The target is DNA primase, possibly a single domain of it: MDATQFDLFVAEALTTERETDTVLGPDELYGLYTSWCLIHKAQPDAAGALFVALRERGIDPENCEMAMTGPAAADYILASAPSLI

The starting binder is a nanobody (VHH), numbered sequentially along its chain: QVQLQESGGGLVQAGGSLRLSCAASGRTRLIAMTAWFRQTPGKEREFVAAIIWFIDFTLYADSVKGRLTISRGNAKNTVSLQMNVLKPDDTAVYYCAAESFGSILGEAYWGQGTQVTVSS

The predicted pose of the binder on its target:
Amino acid sequence: MDATQFDLFVAEALTTERETDTVLGPDELYGLYTSWCLIHKAQPDAAGALFVALRERGIDPENCEMAMTGPAAADYILASAPSLI
Amino acid sequence: QVQLQESGGGLVQAGGSLRLSCAASGRTRLIAMTAWFRQTPGKEREFVAAIIWFIDFTLYADSVKGRLTISRGNAKNTVSLQMNVLKPDDTAVYYCAAESFGSILGEAYWGQGTQVTVSS
């Protein structure tokens, strides 16, 4: 998996503009990443590979200050809300 | 710590319209998604529509597409369900629900429901 996939994921699925007080932990970040991969018909890497790539880009999975956005966020929110659907 | 209050239910003739509202109060900045469900006695609760607050995304059950519209309301922290061309089959208690997301598990909040009755 080349670095271009992770660059696109960060650009399309993460934002610094927070409208909500929700927090992105490692599980939420990987879930969001897998939703992004499904939309792009891409094979997801293991969580460890994602987290290494995020740290290389200045994003700490254990203390992420970004919020989810884009179509991947919609897919993730719908998929992770089983109590409603 | 979110409270939801539905309004706008009532009795309407078939082919008519109703507008339901869901007002959220409390810690509303925790809300990621609001949805409408409906239930008739003896049946399972049915998903109707959902809207995500911080991105422009809506989703509808196939049974209501083209007739029902979910949107953010004019009042702050409200969501509306516009119901057009109503059928007797739309008769149900309509529930507003909200999902918040935290680092571990989201929490679901439910209103008490509002009755919609469509007469022939």

All structures and binding outcomes here are computed predictions, with no measurements behind them.

## Candidate 1

Problem: The starting design, our first parent sequence, has no reliable modelled position on the target, so its contacts are unknown. Suppose we introduce F57->W in CDR2 and I104->K in CDR3. What happens to binding?

Solution: Predicted binding decreases, and the parent stays. The candidate cannot be placed reliably either, so no contacts tell us whether the larger ring or the added charge is responsible.

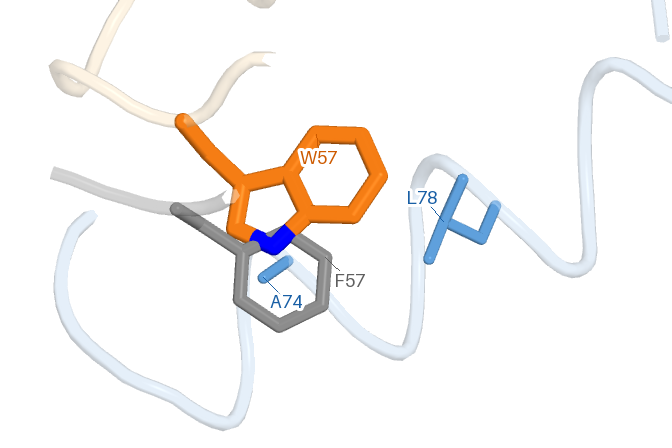
Binder F57->W near target A74 and L78, with the old side chain gray, the new one orange and target residues blue. The close-ups each come from a single predicted structure, whose polar contacts are dashed; a bond that most other predictions lack is treated as absent in the text.

## Candidate 2

Problem: Is binding worse or better with R29->E, which reverses the charge of a CDR1 residue whose contacts are unknown?

Solution: Neither; predicted binding is about the same, and the parent stays. With both binding modes uncertain, the tie says little about which charge suits this position.

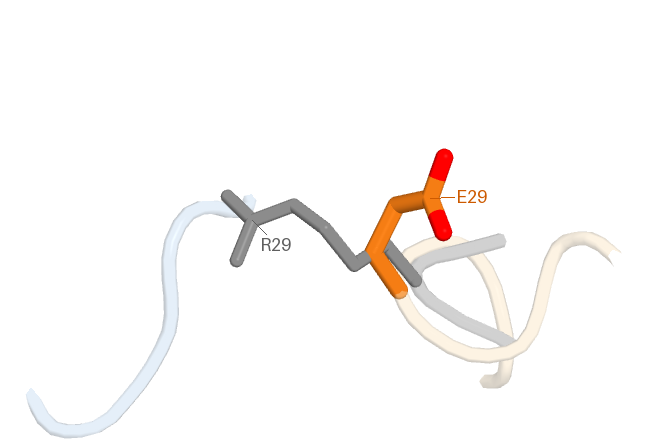
Binder R29->E, with the old binder laid onto the new pose and no target residue close enough to draw.

## Candidate 3

Problem: Binder F54 in CDR2 and I104 in CDR3 have no established target partners. True or false: F54->L with I104->M strengthens binding.

Solution: False; predicted binding gets weaker, and neither mutation is kept. Both preserve hydrophobicity while changing shape, but without a trustworthy complex the loss goes unexplained.

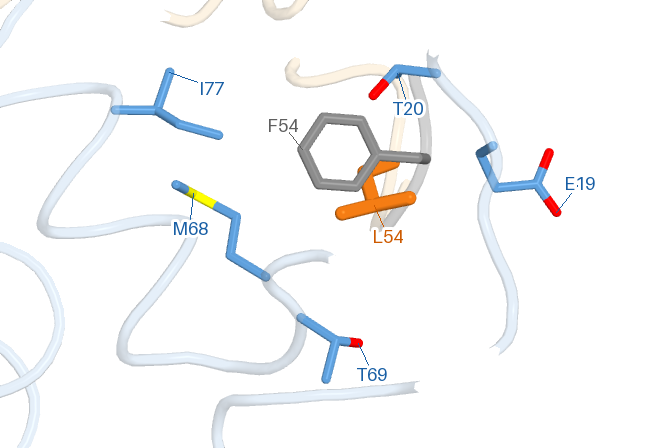
Binder F54->L near target E19, T20, M68, T69 and I77.

## Candidate 4

Problem: True or false: compared with the parent sequence, whose contacts remain unresolved, L30->S in CDR1 with F54->P in CDR2 changes binding very little.

Solution: False; predicted binding deteriorates, and the parent stays. No clear pose emerges. Both mutations remove hydrophobic surface and proline constrains the backbone, so either could be responsible.

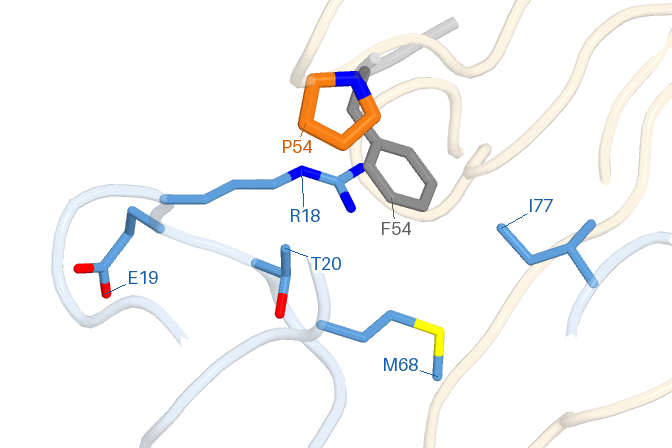
Binder F54->P near target R18, E19, T20, M68 and I77.

## Candidate 5

Problem: Binder I104 and G106, both in CDR3, have no known contacts. Does I104->V with G106->F reduce affinity for the target?

Solution: No, it raises predicted affinity, and this candidate becomes the parent sequence. The complex is now well defined, with binder F106 against target Y76 and S80, while V104 makes no consistent contact. A ring replacing glycine plausibly anchors the loop on this helix, though the paired mutations prevent assigning credit.

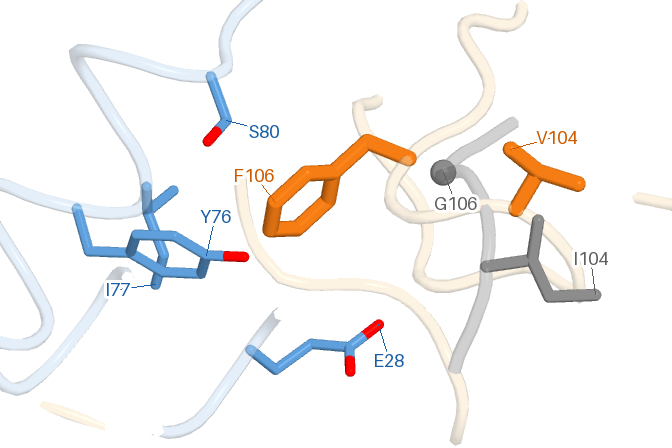
Binder G106->F and I104->V near target E28, Y76, I77 and S80.

## Candidate 6

Problem: Binder F57 in CDR2 rests on target A74 and L78. Would F57->D disrupt binding?

Solution: Yes, predicted binding is severely disrupted, and F57 stays. The model can no longer place the binder reliably. Aspartate probably fails to cover this nonpolar helical patch and brings a charge that is costly to bury.

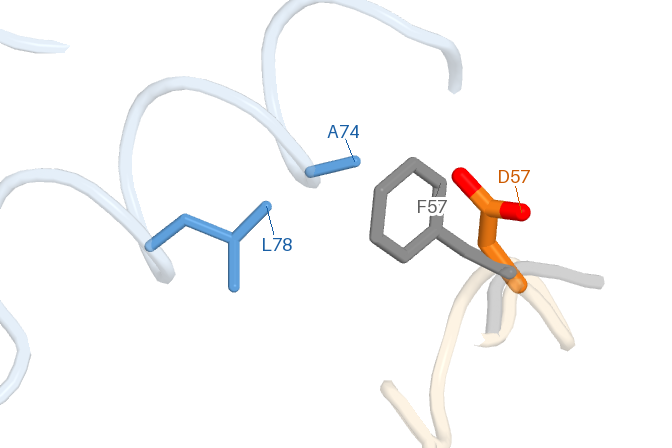
Binder F57->D, laid onto the parent's pose, near target A74 and L78.

## Candidate 7

Problem: Binder R29 in CDR1 lies against target D21, forming a salt bridge and a hydrogen bond between backbones. Suppose we introduce R29->Y. What happens to binding?

Solution: Predicted binding decreases sharply, the pose becomes uncertain, and R29 stays. Tyrosine cannot supply the positive charge that pairs with target D21, a likely reason for the loss. The earlier tie with glutamate involved a parent with no defined interface to lose.

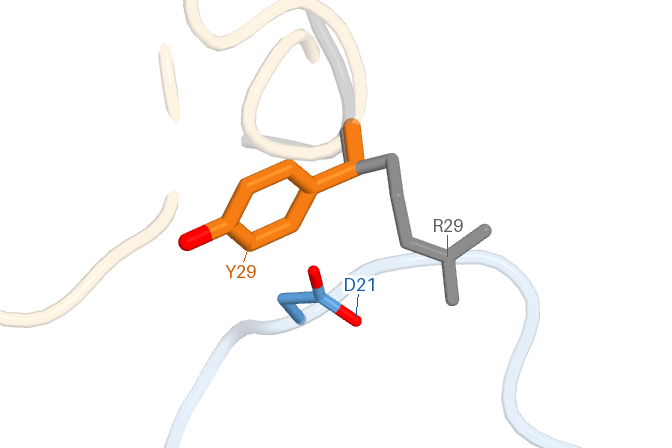
Binder R29->Y, laid onto the parent's pose, near target D21.

## Candidate 8

Problem: Binder I52 in CDR2 nestles against target A74 and I77. Is binding worse or better with I52->M?

Solution: Far worse, by prediction, so I52 stays. No dependable pose remains. Methionine is also hydrophobic, but it is longer and more flexible, which suggests that this spot needs the compact, branched shape of isoleucine.

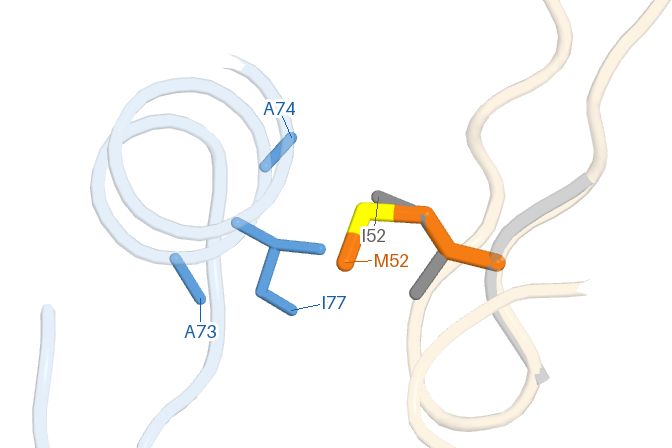
Binder I52->M, laid onto the parent's pose, near target A73, A74 and I77.

## Candidate 9

Problem: Binder F106 in CDR3 leans on target Y76 and S80. True or false: F106->V strengthens binding.

Solution: False; predicted binding gets weaker, and F106 stays. The binder's placement becomes doubtful. Valine probably lacks the reach and flat face to cover target Y76, supporting a role for the ring in candidate 5's gain.

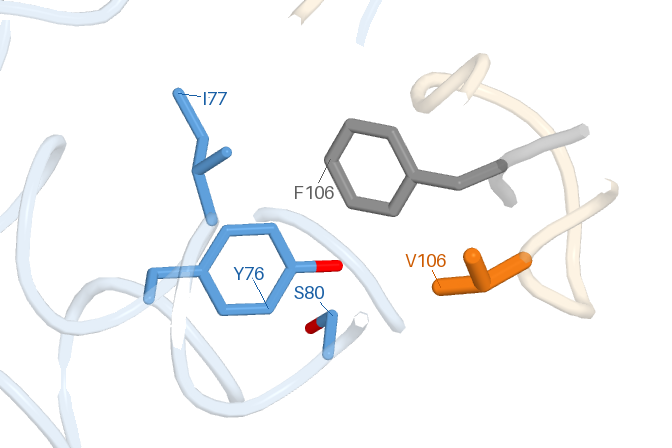
Binder F106->V near target Y76, I77 and S80.

## Candidate 10

Problem: Binder E99 in CDR3 touches target A81 and hydrogen bonds to its backbone. True or false: compared with the parent sequence, E99->L changes binding very little.

Solution: False; predicted binding improves, and this candidate becomes the parent. Binder L99 gives up the hydrogen bond but contacts target A81 and L84, while binder I55 loses touch with target A73. Leucine likely suits these nonpolar neighbors better than a partly buried charge does.

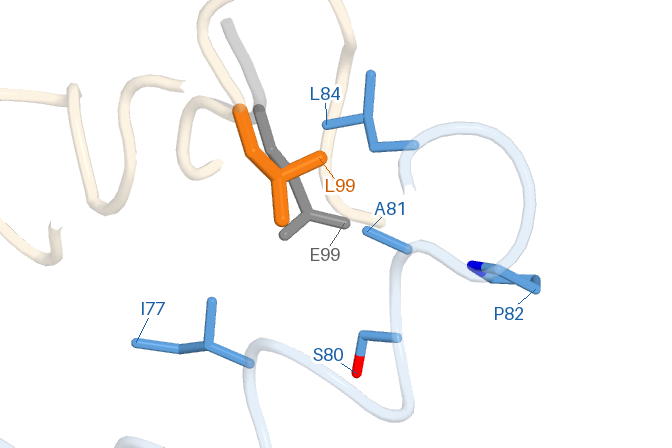
Binder E99->L near target I77, S80, A81, P82 and L84.

## Candidate 11

Problem: Binder A32 in CDR1 contacts target I77, and A97 in CDR3 only grazes target L84. Does A32->L with A97->W reduce affinity?

Solution: No, it leaves predicted affinity about as is, and the parent stays. Binder L32 reaches target T22, M68 and I77, while W97 and framework F47 meet target L84. However, binder L99, F101 and F106 lose contact with target L84, M68 and I77, respectively. The added bulk may simply trade old contacts for new ones.

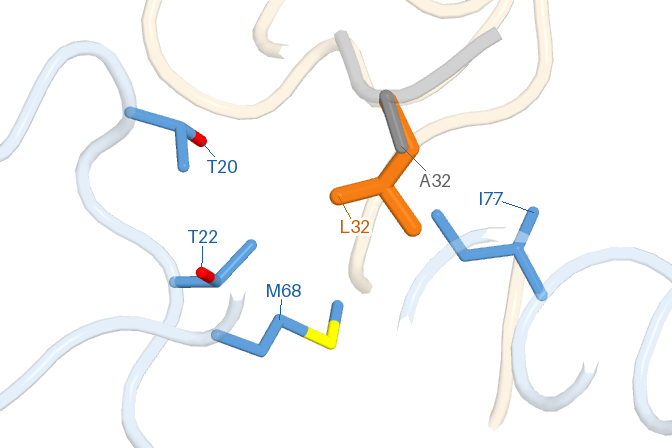
Binder A32->L near target T20, T22, M68 and I77.

## Candidate 12

Problem: Binder L59 in CDR2 sits against target L78. Would L59->V disrupt binding?

Solution: No, predicted binding looks undisturbed, though the mutation is not kept. The shorter V59 only brushes target L78, and binder F106 slips off target I77. Neither contact seems decisive, perhaps because other binder residues also cover this helix.

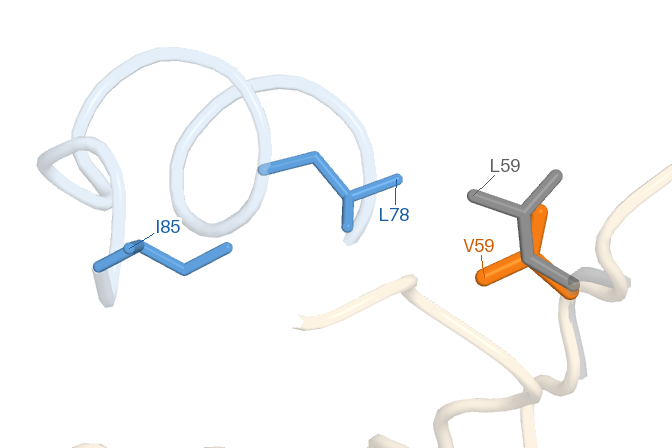
Binder L59->V near target L78 and I85.

## Candidate 13

Problem: Binder L30 in CDR1 rests against target D21. Suppose we introduce L30->V. What happens to binding?

Solution: Predicted binding stays put, and so does the parent sequence. Binder V30 makes only glancing contact with target D21 and T22. Close hydrophobic packing probably contributes little beside this polar loop.

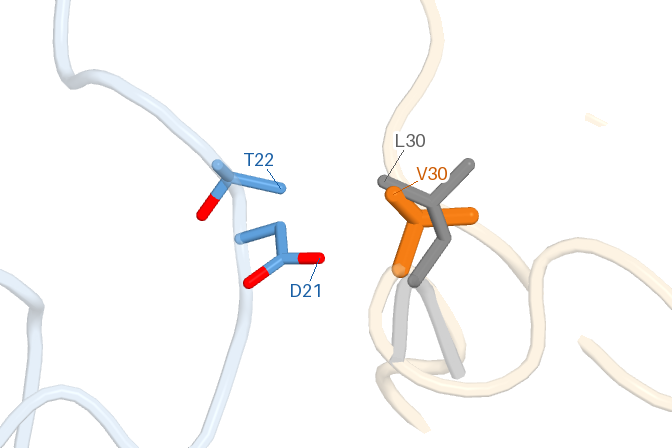
Binder L30->V near target D21 and T22.

## Candidate 14

Problem: In CDR3, binder F101 covers target T20, T22 and M68, while V104 just brushes target E28. Is binding worse or better with F101->L and V104->G?

Solution: Better, by prediction, and this candidate becomes the parent. Binder L101 retains only target T22, but the G104 backbone hydrogen bonds to target E28. Binder W53 gains contact with target E19, and I55 regains target A73. Smaller side chains may let the loops settle closer, although the mutations' separate effects are unknown.

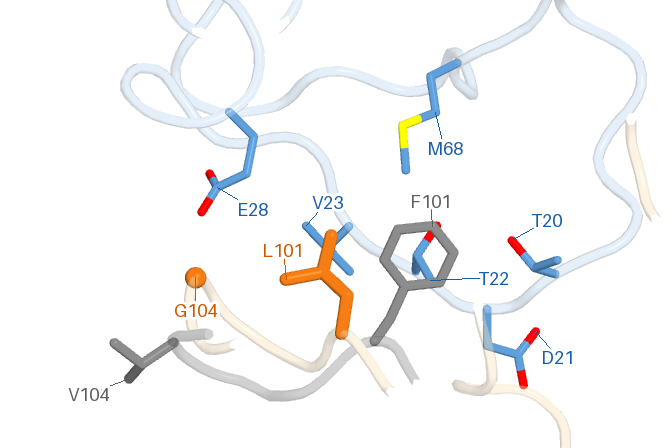
Binder F101->L and V104->G near target T20, D21, T22, V23, E28 and M68.

## Candidate 15

Problem: Binder R29 lies against target D21, their backbones hydrogen bonded, and binder I52 contacts target A74 and I77. True or false: R29->F with I52->T strengthens binding.

Solution: False; predicted binding gets much weaker, and the parent stays. The complex loses its definition. Phenylalanine removes the positive charge near target D21, and threonine puts a hydroxyl against a nonpolar patch. Either could account for the drop.

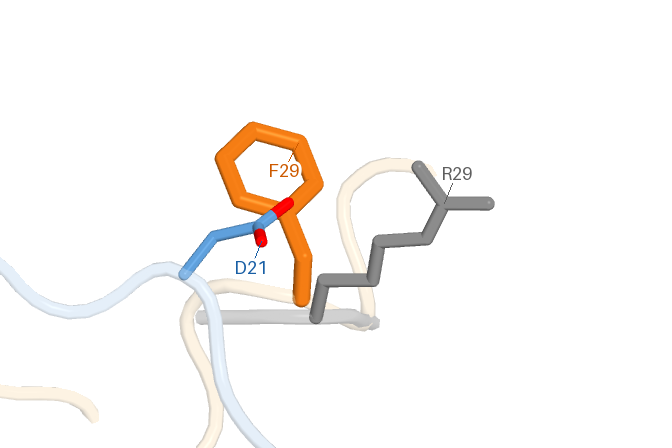
Binder R29->F, laid onto the parent's pose, near target D21.

## Candidate 16

Problem: Binder A32 in CDR1 still touches target I77. True or false: compared with the parent sequence, A32->L alone changes binding very little.

Solution: False; predicted binding improves, and this candidate becomes the parent. Binder L32 spans target M68 and I77, and L101 gains a backbone hydrogen bond to target T22, although F106 leaves target I77. Leucine probably fills hydrophobic space that alanine leaves empty. Candidate 11 may have masked the benefit through W97 or through crowding by the larger F101.

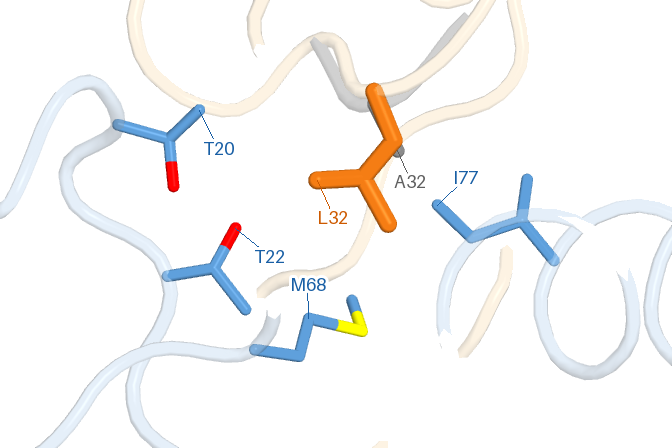
Binder A32->L near target T20, T22, M68 and I77.

## Candidate 17

Problem: Binder L32 fits against target M68 and I77, and L59 against target L78. Does L32->F with L59->G reduce affinity?

Solution: Yes, it greatly reduces predicted affinity, and the parent stays. No convincing pose survives. The rigid ring may overfill the space at binder position 32, or glycine may remove support that even valine provides at 59; this pair cannot distinguish them.

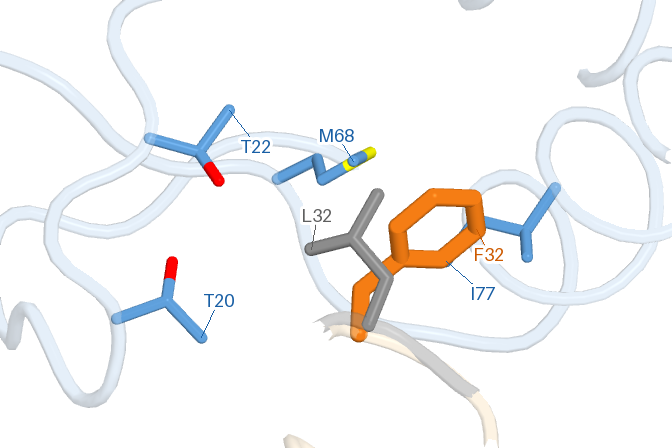
Binder L32->F, laid onto the parent's pose, near target T20, T22, M68 and I77.

## Candidate 18

Problem: Binder F54 in CDR2 bridges target E19, T20, M68 and I77, while L99 in CDR3 contacts target A81. Would F54->L with L99->R disrupt binding?

Solution: Yes, predicted binding is badly disrupted, and both mutations are dropped. The binder's position becomes unclear. Leucine may be too small to span the site F54 fills, and arginine returns a charge to a position where leucine outperforms glutamate. Their shares of the loss are unknown.

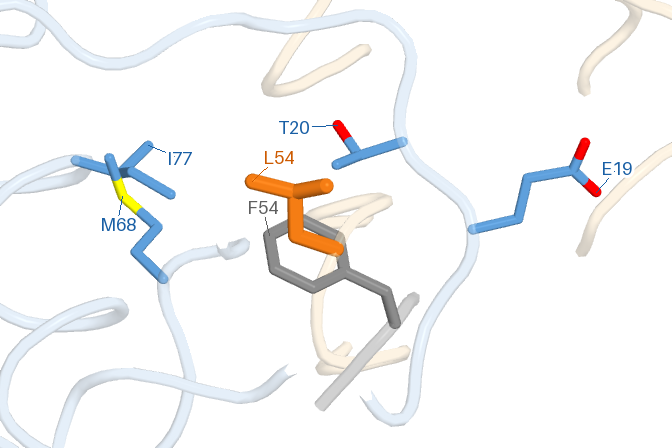
Binder F54->L near target E19, T20, M68 and I77.

## Candidate 19

Problem: Binder I52 contacts target A74 and I77, and G104 now only skims target E28. Suppose we introduce I52->H and G104->L. What happens to binding?

Solution: Predicted binding decreases steeply, with no reliable pose, and the parent stays. Histidine's polar ring probably fits poorly where even methionine is unfavorable, but leucine could also crowd or stiffen CDR3.

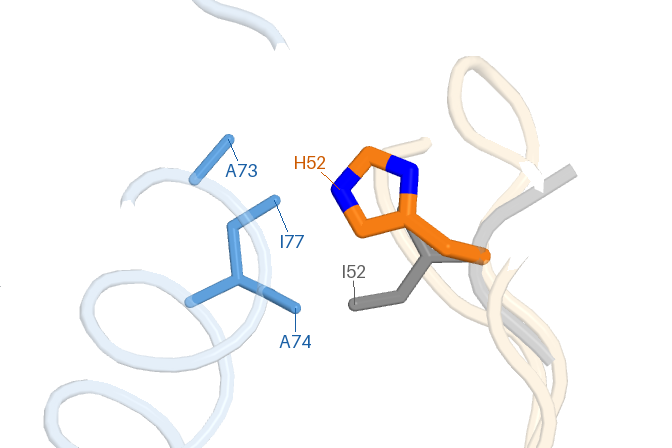
Binder I52->H, laid onto the parent's pose, near target A73, A74 and I77.

## What the target wants

Candidate 16 is the best overall, with a confidently modelled interface and far better predicted binding than the start. It carries A32->L, E99->L, F101->L, I104->G (by way of valine) and G106->F.

Its sequence is: QVQLQESGGGLVQAGGSLRLSCAASGRTRLILMTAWFRQTPGKEREFVAAIIWFIDFTLYADSVKGRLTISRGNAKNTVSLQMNVLKPDDTAVYYCAALSLGSGLFEAYWGQGTQVTVSS

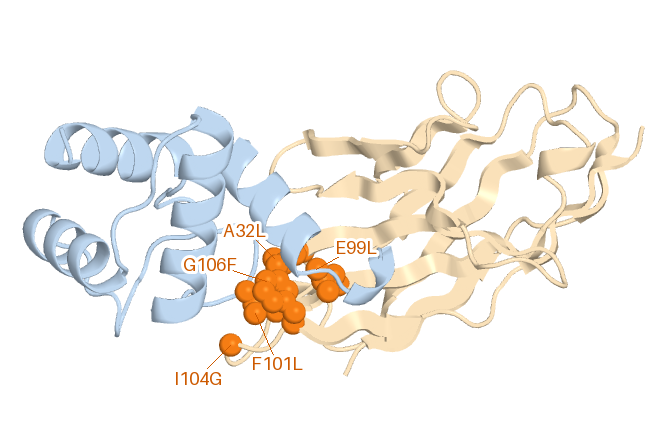
The whole final complex, with the target pale blue, the binder pale orange and side chains that differ from the start as orange spheres.

The predictions favor close, hydrophobic coverage of the target helix bearing A74, Y76, I77 and L78. Single mutations support a branched isoleucine at binder position 52, aromatic rings at 57 and 106, leucine at 32 to reach target M68, and leucine at 99 beside target A81. Binder M33, I55 and framework F37 extend this surface in the model but are untested.

At the target loop from E19 to T22, the predictions favor binder R29 for its salt bridge to D21, with W53 and F54 packed alongside. The smaller CDR3 pair, L101 and G104, is favored together. Binder positions 30 and 59 each tolerate valine.

The predictions argue against charge at binder positions 57 and 99, aromatic replacements for R29, reshaping I52 and shrinking F106. Replacing F54 or enlarging L32 to phenylalanine also looks risky, although those changes appear only alongside other mutations.